# Fitting a minibinder to a Klebsiella winged helix-turn-helix regulator

How can a small helical protein cover a surface that mixes oily and polar groups? The target, a winged helix-turn-helix transcriptional regulator from Klebsiella, presents aromatic rings and aliphatic side chains alongside hydroxyls, amides and a lysine. A binder has to shield the former from water without leaving the latter buried and unpaired. All structures and effects on binding described here are computed predictions, not measurements.

Target sequence: MEETGKTAAGKSPLSSKNEILSGCQAQTIFNHITSKWGVKTIIVLMQGELRFSQLKRHLHNITDRMLIKTLHELEEDGLICREFNETERNKAFYSLSSEGNELAVILKSVTEWVQSFSTRSS

Starting binder, 70 residues: DREIVRIARRLKEAAEQDDEEARRRLMGELLREARRQGSPEARLIALGFILAAYQDPELFERMYRAVENQ

This is the structural model for those sequences.
């Protein structure tokens, strides 16, 4: 029998190799994605990697504290990556992870479907 | 359908008031109602409301009217 998968740390909830994602874990990730700034951040990053200041400009009226919180949550969930390039080591760039990009495509597809549905219903 | 739009309206109100606890609760209610209805269409509509509540007020309103009129 496999030992419980309740080990702390080290694994993204999305990589759930040794555990089945619980309802609480799935809900937590979902709450981050659907938060005021979460989905918007994911969609903005579809255009490519961005620095913190560039994200702030795209996310009109977000405070530094909220952007830091949002980025931390999404990184912890495994949906975005924080990287440093060769020439700007003290400036982080943020991009969608492979999983984040797949999610972003799905979110855009849902939005497009409902837009189409909304126009063809009476 | 009517239960979905009722919950969706409350969800939008919670989002407008920045009441995150209410929004999370109503999001759960909306998804549970969509599951009870059992169709993939109901689930997509519920997700659409959730995504639009903060991001796209015009889409939200169009969806609300479309579902309300079914």
């Amino acid at each position: 029998m496999e030992e419980t998968g309740k080990t702390a740390a080290g694994k993204s909830p999305l990589s759930s190799k040794n555990e089945i994602l619980s309802g609480c874990q799935a809900q937590t990730i979902f709450n981050h994605i659907t938060s005021k700034w979460g989905v918007k951040t994911i969609i903005v990053l579809m255009q490519g990697e961005l620095r913190f200041s560039q994200l702030k400009r795209h996310l009109h009226n977000i405070t530094d504290r909220m952007l830091i919180k949002t980025l931390h949550e999404l990184e912890e969930d495994g949906l975005i990556c924080r990287e440093f390039n060769e020439t700007e080591r003290n400036k982080a760039f943020y991009s969608l992870s492979s999983e984040g990009n797949e999610l972003a495509v799905i979110l855009k597809s849902v939005t497009e479907w409902v837009q189409s549905f909304s126009t063809r219903s009476s | 359908d009517r239960e979905i739009v009722r919950i969706a309206r409350r969800l939008k109100e919670a989002a407008e008031q920045d009441d995150e606890e209410a929004r999370r609760r109503l999001m759960g209610e909306l998804l549970r109602e969509a599951r009870r209805q059992g169709s993939p269409e109901a689930r997509l509509i519920a997700l659409g409301f959730i995504l639009a509540a903060y991001q796209d007020p015009e889409l939200f309103e169009r969806m609300y009217r479309a579902v309300e009129n079914q």

Target residues are always labelled as such; all other residues, and all mutations, belong to the binder. Each design is made from the best design so far and compared with it.

## Helix 4 and the binder's framework

Design 1 puts p.Met63Phe in helix 4. The starting binder cannot be placed reliably on the target, so Met63 has no assignable partners. Is this mutation likely to make the binder stickier?

Prediction: Yes, likely far stickier. Phe63 lies against target Trp113, Val114 and Phe117, with a backbone hydrogen bond to target Ser118. A rigid ring probably fits this aromatic patch better than flexible methionine. This becomes the best design so far.

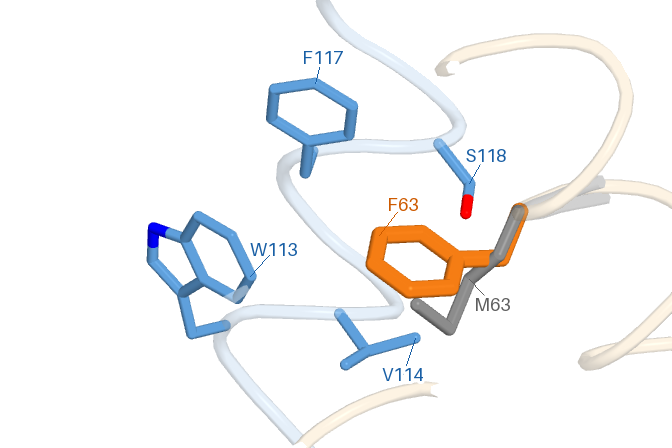
The p.Met63Phe site with target Trp113, Val114, Phe117 and Ser118; close-ups show the old side chain in gray, the new in orange and target residues in blue. Here and below, any dashes link polar atoms that lie close in one sampled model; the text follows the consensus of the predictions, so the two can differ.

Design 2 combines p.Asp1Met at the N-terminus, p.Leu11Asp in helix 1 and p.Leu26Tyr in helix 2. None of the original residues touches the target consistently. What's the verdict?

Prediction: Neutral, with modelled binding about the same. The replacements make no lasting contact either, which may explain the tolerance, although Arg23 loses a hydrogen bond to target Thr34. The mutations are not kept.

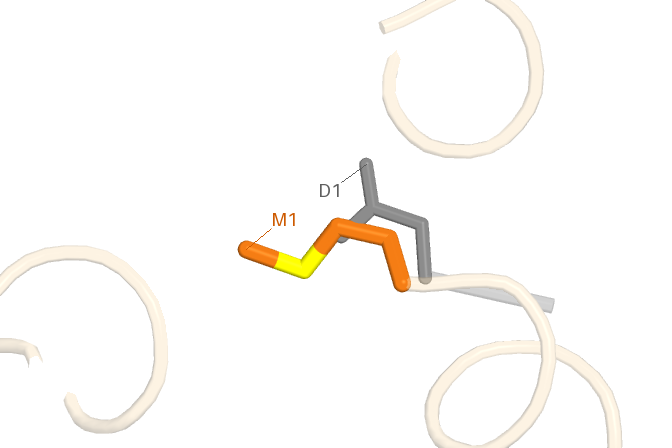
The p.Asp1Met site, with no target residue near enough to draw.

## Helices 2 and 3 across the site

Design 3 carries p.Met27Tyr in helix 2, with p.Leu44Phe and p.Gly48Pro in helix 3. Met27 rests on target Phe30 and Thr34, Leu44 meets target Trp113, and Gly48 grazes target Val110 and Val114. Weaker or stronger?

Prediction: Much weaker in the model, and the mutations are dropped. The binder no longer has a reliable placement. Proline may disrupt helix 3 and the rings may crowd the interface, but their effects cannot be separated.

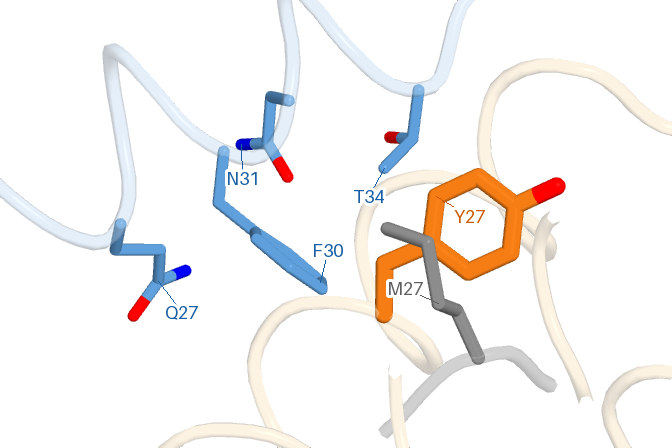
The p.Met27Tyr site with target Gln27, Phe30, Asn31 and Thr34.

Design 4 joins p.Arg24Leu in helix 2 to p.Glu41Ala and p.Ile45Val in helix 3. Arg24 leans on target Asn31, Glu41 brushes target Phe117, and Ile45 contacts target Trp113. Would these mutations help or hurt the interaction?

Prediction: Hurt, so they are set aside. Leu24 and Val45 keep the same partners, while Ala41 has no steady one. The shorter side chains may cover the target less fully, though no single mutation can be blamed.

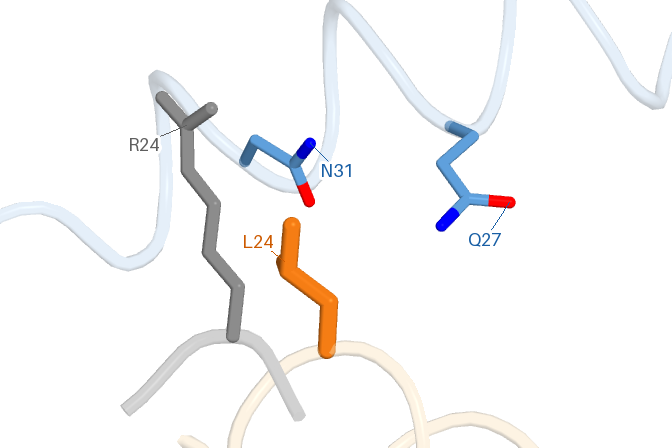
The p.Arg24Leu site with target Gln27 and Asn31.

Design 5 makes p.Met27Arg alone, replacing the methionine that lies against target Phe30 and Thr34. True or false: the binder is no longer expected to bind as well as the best design so far.

Prediction: True, it is expected to bind less well. Arg27 hydrogen-bonds to target Thr34 but gives up target Phe30, and Arg23 loses a hydrogen bond to that same threonine. The new polar contact apparently cannot repay these losses. Met27 stays.

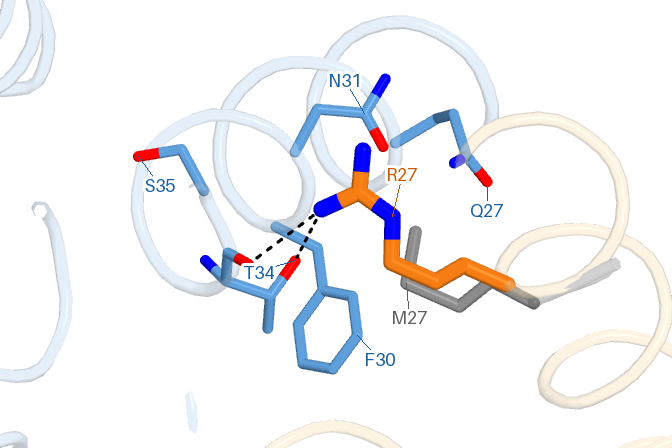
The p.Met27Arg site with target Gln27, Phe30, Asn31, Thr34 and Ser35.

Design 6 introduces p.Arg23Lys in helix 2, where arginine hydrogen-bonds to both the backbone and side chain of target Thr34. Is lysine likely to make the binder stickier?

Prediction: No, likely far less sticky. The complex has no dependable arrangement. Lysine preserves the positive charge, so the position probably relies on arginine's reach and its flat guanidinium group, which donates hydrogen bonds in several directions. Arg23 stays.

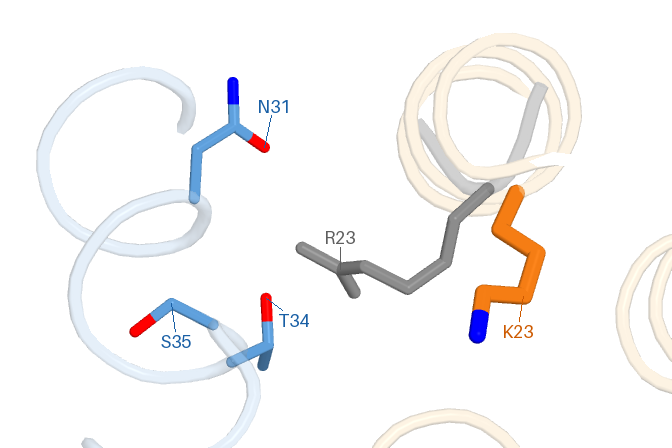
The p.Arg23Lys site with target Asn31, Thr34 and Ser35.

Design 7 places p.Glu16Ala in helix 1, p.Glu21Arg in helix 2 and p.Ala52Ile in helix 3. None of the old side chains has a regular partner on the target. What's the verdict?

Prediction: Favourable, as computed binding improves. Ile52 just reaches target Val114, while Ala16 and Arg21 remain off the interface. Extra hydrophobic coverage may help, as may the altered charge, but neither is tested alone. All three mutations are carried forward.

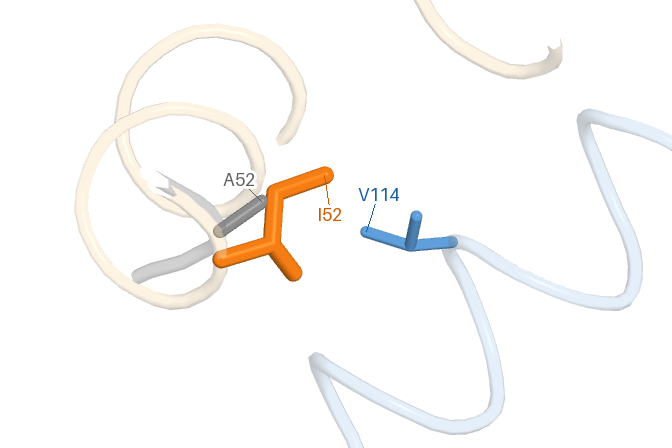
The p.Ala52Ile site with target Val114.

## Around target Trp113, Val114 and Phe117

Design 8 combines p.Arg24Met, p.Leu44Val and, in helix 4, p.Leu59Ile. Arg24 contacts target Asn31, Leu44 meets target Trp113, and Leu59 lies against target Val114 and Gln115. Weaker or stronger?

Prediction: Far weaker, as modelled, and none is kept. Met24 and Val44 retain their partners, but Ile59 loses steady contact. Valine and isoleucine branch nearer the backbone than leucine, which may spoil the fit, although the combination leaves the cause uncertain.

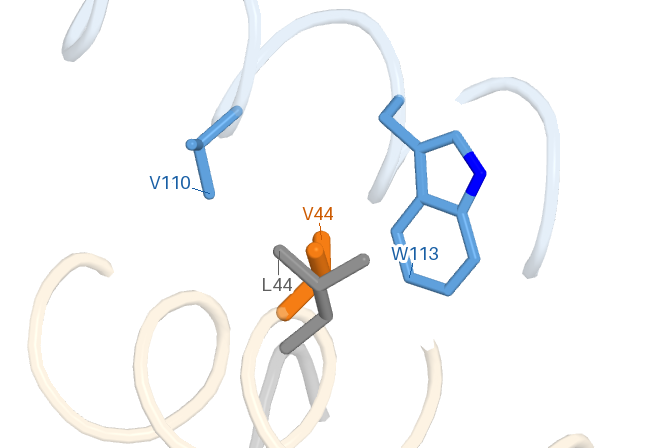
The p.Leu44Val site with target Val110 and Trp113.

Design 9 carries p.Met27Lys, p.Phe63Leu and p.Ala66Ser. Met27 covers target Phe30 and Thr34. In helix 4, Phe63 spans target Trp113, Val114 and Phe117, and Ala66 also meets target Phe117. Would the set help or hurt?

Prediction: Hurt, and it is discarded. Lys27 hydrogen-bonds to target Asn31 and Thr34, and Ser66 to the backbone of target Ser118. However, position 27 loses target Phe30, Leu63 misses target Trp113, Val67 leaves target Phe117, and Arg23 drops a hydrogen bond to target Thr34. The new hydrogen bonds seem a poor exchange for contact with the rings.

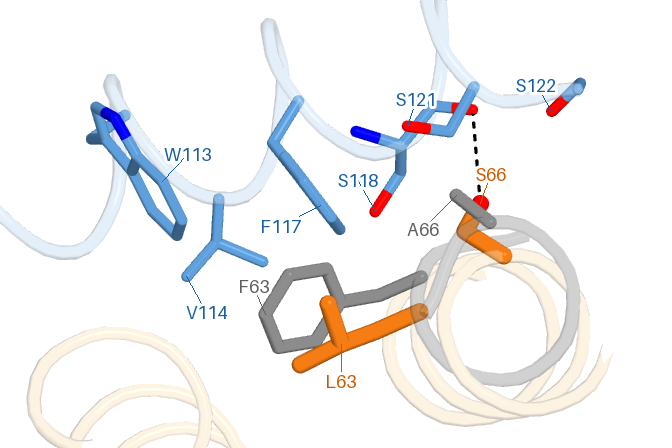
The p.Phe63Leu and p.Ala66Ser sites with target residues including Trp113, Val114, Phe117 and Ser118.

## The middle of helix 3

Design 10 makes p.Gly48Phe, where glycine only skims target Val110 and Val114. True or false: predicted binding now falls short of the best design so far.

Prediction: True, by a wide margin. No trustworthy bound arrangement emerges, as with the design containing proline here. Glycine's light contact may mark a close approach between helices that leaves no room for a ring. Gly48 stays.

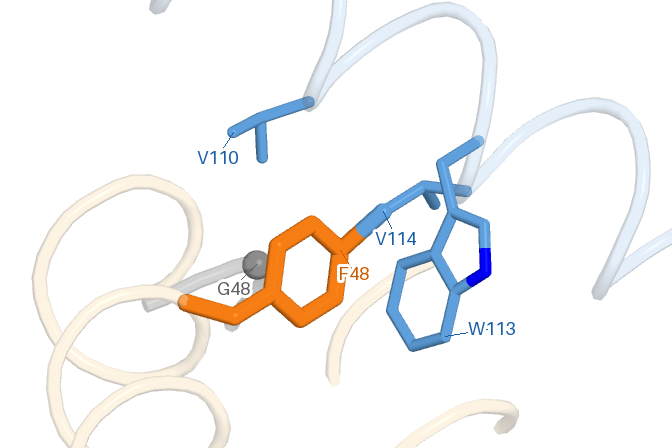
The p.Gly48Phe site with target Val110, Trp113 and Val114.

Design 11 introduces p.Ile50Trp, replacing an isoleucine that sits against target Phe30 and Thr34. Is this likely to make the binder stickier?

Prediction: No, likely much less sticky. Trp50 keeps both partners and adds target Ile33, so the contacts alone do not explain the decline. The bulky indole may strain the surrounding fit. Ile50 stays.

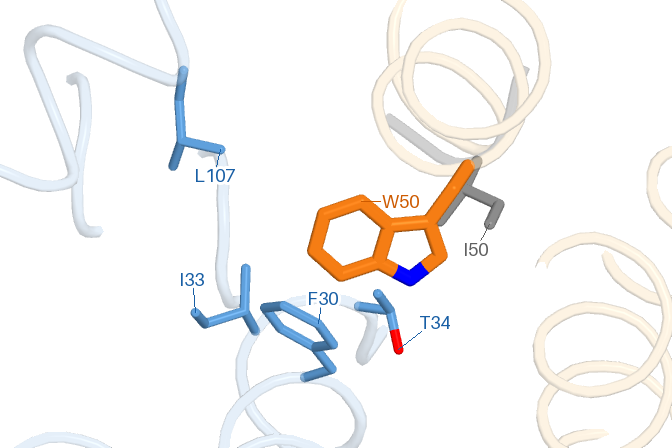
The p.Ile50Trp site with target Phe30, Ile33, Thr34 and Leu107.

Design 12 makes p.Leu51Phe, where leucine nestles against target Leu107 and Val110. What's the verdict?

Prediction: Unfavourable, with weaker computed binding. Phe51 retains those partners and reaches target Thr34, but nearby Leu47 loses target Val110. The ring may gain its contact at a neighbour's expense. Leu51 stays.

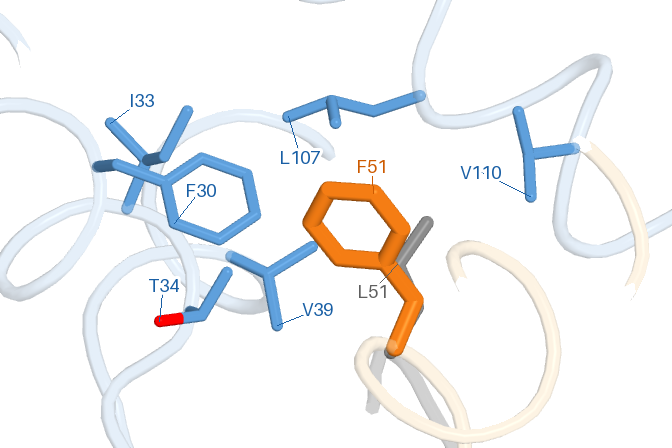
The p.Leu51Phe site with target residues including Thr34, Val39, Leu107 and Val110.

## The aromatic patch and the framework behind it

Design 13 makes p.Phe63Tyr, adding a hydroxyl to the ring that lies on target Trp113, Val114 and Phe117. Weaker or stronger?

Prediction: Weaker in the model, so Phe63 stays. Tyr63 keeps the same contacts, including the backbone hydrogen bond to target Ser118. Across the interface, Arg23 loses its hydrogen bonds to target Thr34, while Arg24 switches from resting on target Asn31 to hydrogen-bonding with target Asn31 and Thr34. The hydroxyl may be costly to bury or may shift the whole binder.

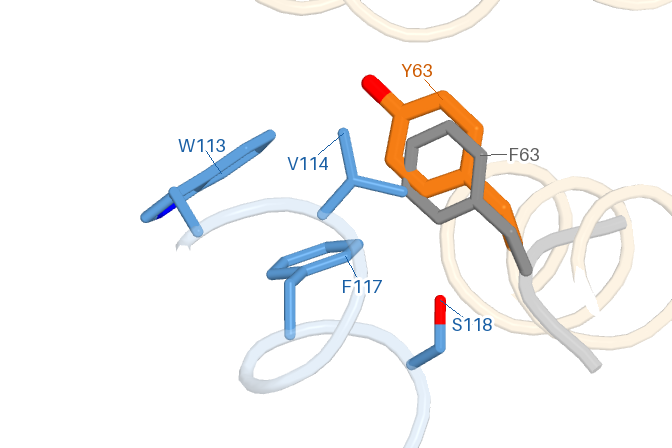
The p.Phe63Tyr site with target Trp113, Val114, Phe117 and Ser118.

Design 14 puts p.Ile4Leu in helix 1, where isoleucine has no lasting contact with the target. Would it help or hurt the interaction?

Prediction: Help, and this becomes the best design so far. Leu4 is also off the interface, so contacts offer no explanation. Leucine generally favours helices more than isoleucine does and might steady the binder's fold.

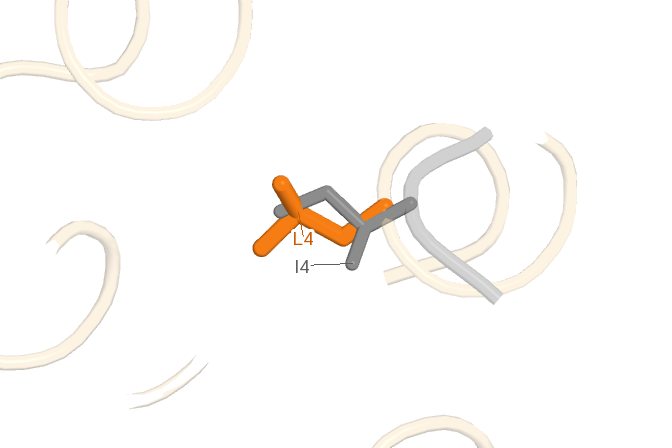
The p.Ile4Leu site, with no target residue near enough to draw.

Design 15 makes p.Leu26Tyr on its own, at a helix 2 position with no consistent target partner. True or false: modelled binding is now poorer than in the best design so far.

Prediction: False; it is expected to bind about as well. Tyr26 finds no steady partner either, and Leu51 loses target Thr111 at little apparent cost. The tolerance agrees with design 2. Leu26 is retained.

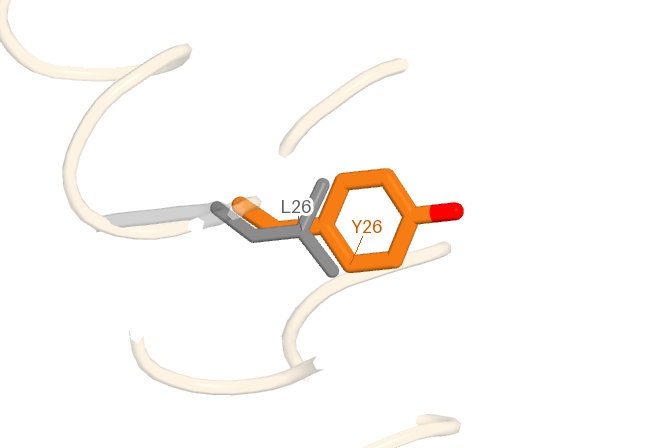
The p.Leu26Tyr site, with no target residue near enough to draw.

Design 16 combines p.Leu31Arg in helix 2 with p.Glu41Leu and p.Leu44Met. Leu31 touches target Phe30, Glu41 grazes target Phe117, and Leu44 rests on target Trp113. Are these likely to make the binder stickier?

Prediction: No, likely less sticky, and they are dropped. Arg31 still meets target Phe30, Leu41 contacts target Trp113, and Met44 spans target Val110 and Trp113, but Ile45 loses that tryptophan. A charge in an oily region or a rearranged helix 3 could be responsible.

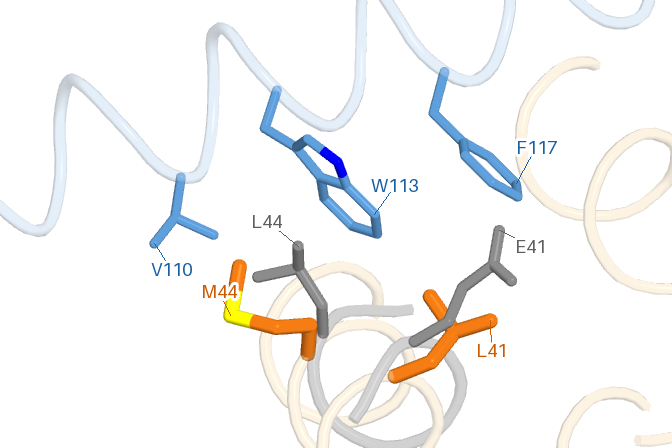
The p.Leu44Met and p.Glu41Leu sites with target Val110, Trp113 and Phe117.

Design 17 introduces p.Val5Leu in helix 1, where valine does not regularly touch the target. What's the verdict?

Prediction: Neutral, with computed binding essentially unchanged. Leu5 remains off the interface. Ile45 again loses target Trp113, suggesting that this loss alone does not explain design 16. Val5 stays.

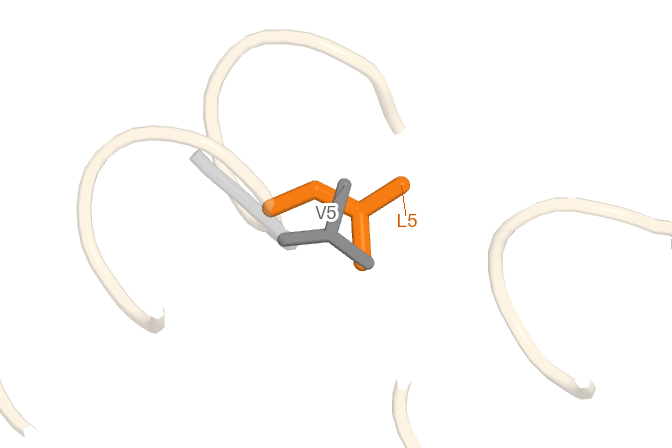
The p.Val5Leu site, with no target residue near enough to draw.

## Around target Phe30 and Thr34

Design 18 carries p.Arg23Glu, p.Glu41Gln and p.Ile50Thr. Arg23 hydrogen-bonds to the backbones of target Asn31 and Thr34 and to that threonine's side chain. Glu41 brushes target Phe117, and Ile50 covers target Phe30 and Thr34. Weaker or stronger?

Prediction: Far weaker, as modelled, and the set is not kept. Glu23 loses steady contact, Thr50 only skims its partners, and Gln41 keeps its light touch. Leu51 trades target Thr111 for target Val39, Met27 leaves target Phe30, and Ile45 leaves target Trp113. Glutamate's side chain cannot donate to backbone carbonyls, and threonine offers less oily surface than isoleucine; both may contribute.

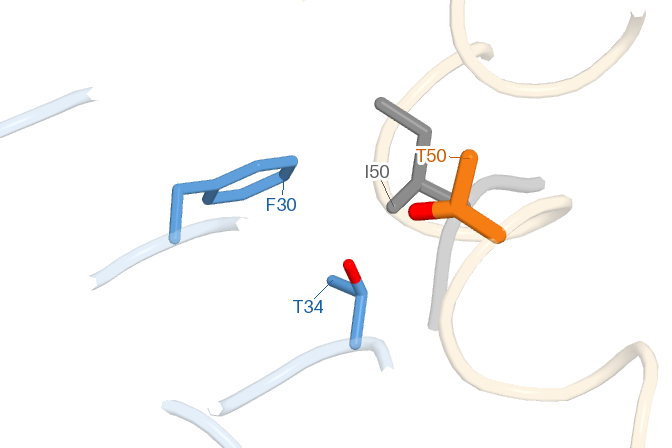
The p.Ile50Thr site with target Phe30 and Thr34.

## The whole interface

The best design overall is design 14, predicted to bind far better than the start and placed confidently on the target. It carries p.Ile4Leu, p.Glu16Ala, p.Glu21Arg, p.Ala52Ile and p.Met63Phe.

Final binder: DRELVRIARRLKEAAAQDDERARRRLMGELLREARRQGSPEARLIALGFILIAYQDPELFERFYRAVENQ

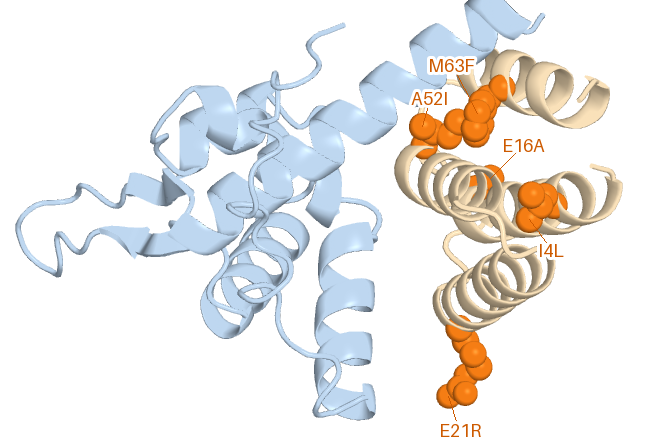
The final complex, with the target pale blue, the binder pale orange and side chains that differ from the start as orange spheres.

The predictions favour phenylalanine at position 63, against target Trp113, Val114 and Phe117. Methionine and tyrosine both fare worse there, as does a combination containing leucine. Around it, Leu44 and Ile45 cover target Trp113, Ile52 meets target Val114, Leu59 meets target Gln115, and Ala66, Val67 and Gln70 surround target Phe117.

Near target Phe30 and Thr34, they favour nonpolar side chains bordered by an arginine. Met27, Leu31, Leu47 and Ile50 cover the target's ring, while Arg23 supplies hydrogen bonds to target Asn31 and Thr34, a role lysine does not appear to fill. Asp18 forms a salt bridge with target Lys36, and Tyr54 rests on target Ser35 and Lys36, though neither binder position is tested.

In helix 3, the predictions favour glycine at 48 and medium-sized aliphatic residues at 50 and 51, with Leu51 facing target Leu107, Val110 and Thr111. They argue against aromatic bulk at these three positions, a positive charge at 27 and replacing Arg23. Mutations away from the interface are often neutral, although leucine at 4 improves predicted binding. Throughout, preserving the fit of the existing contacts appears to matter more than reaching additional target residues.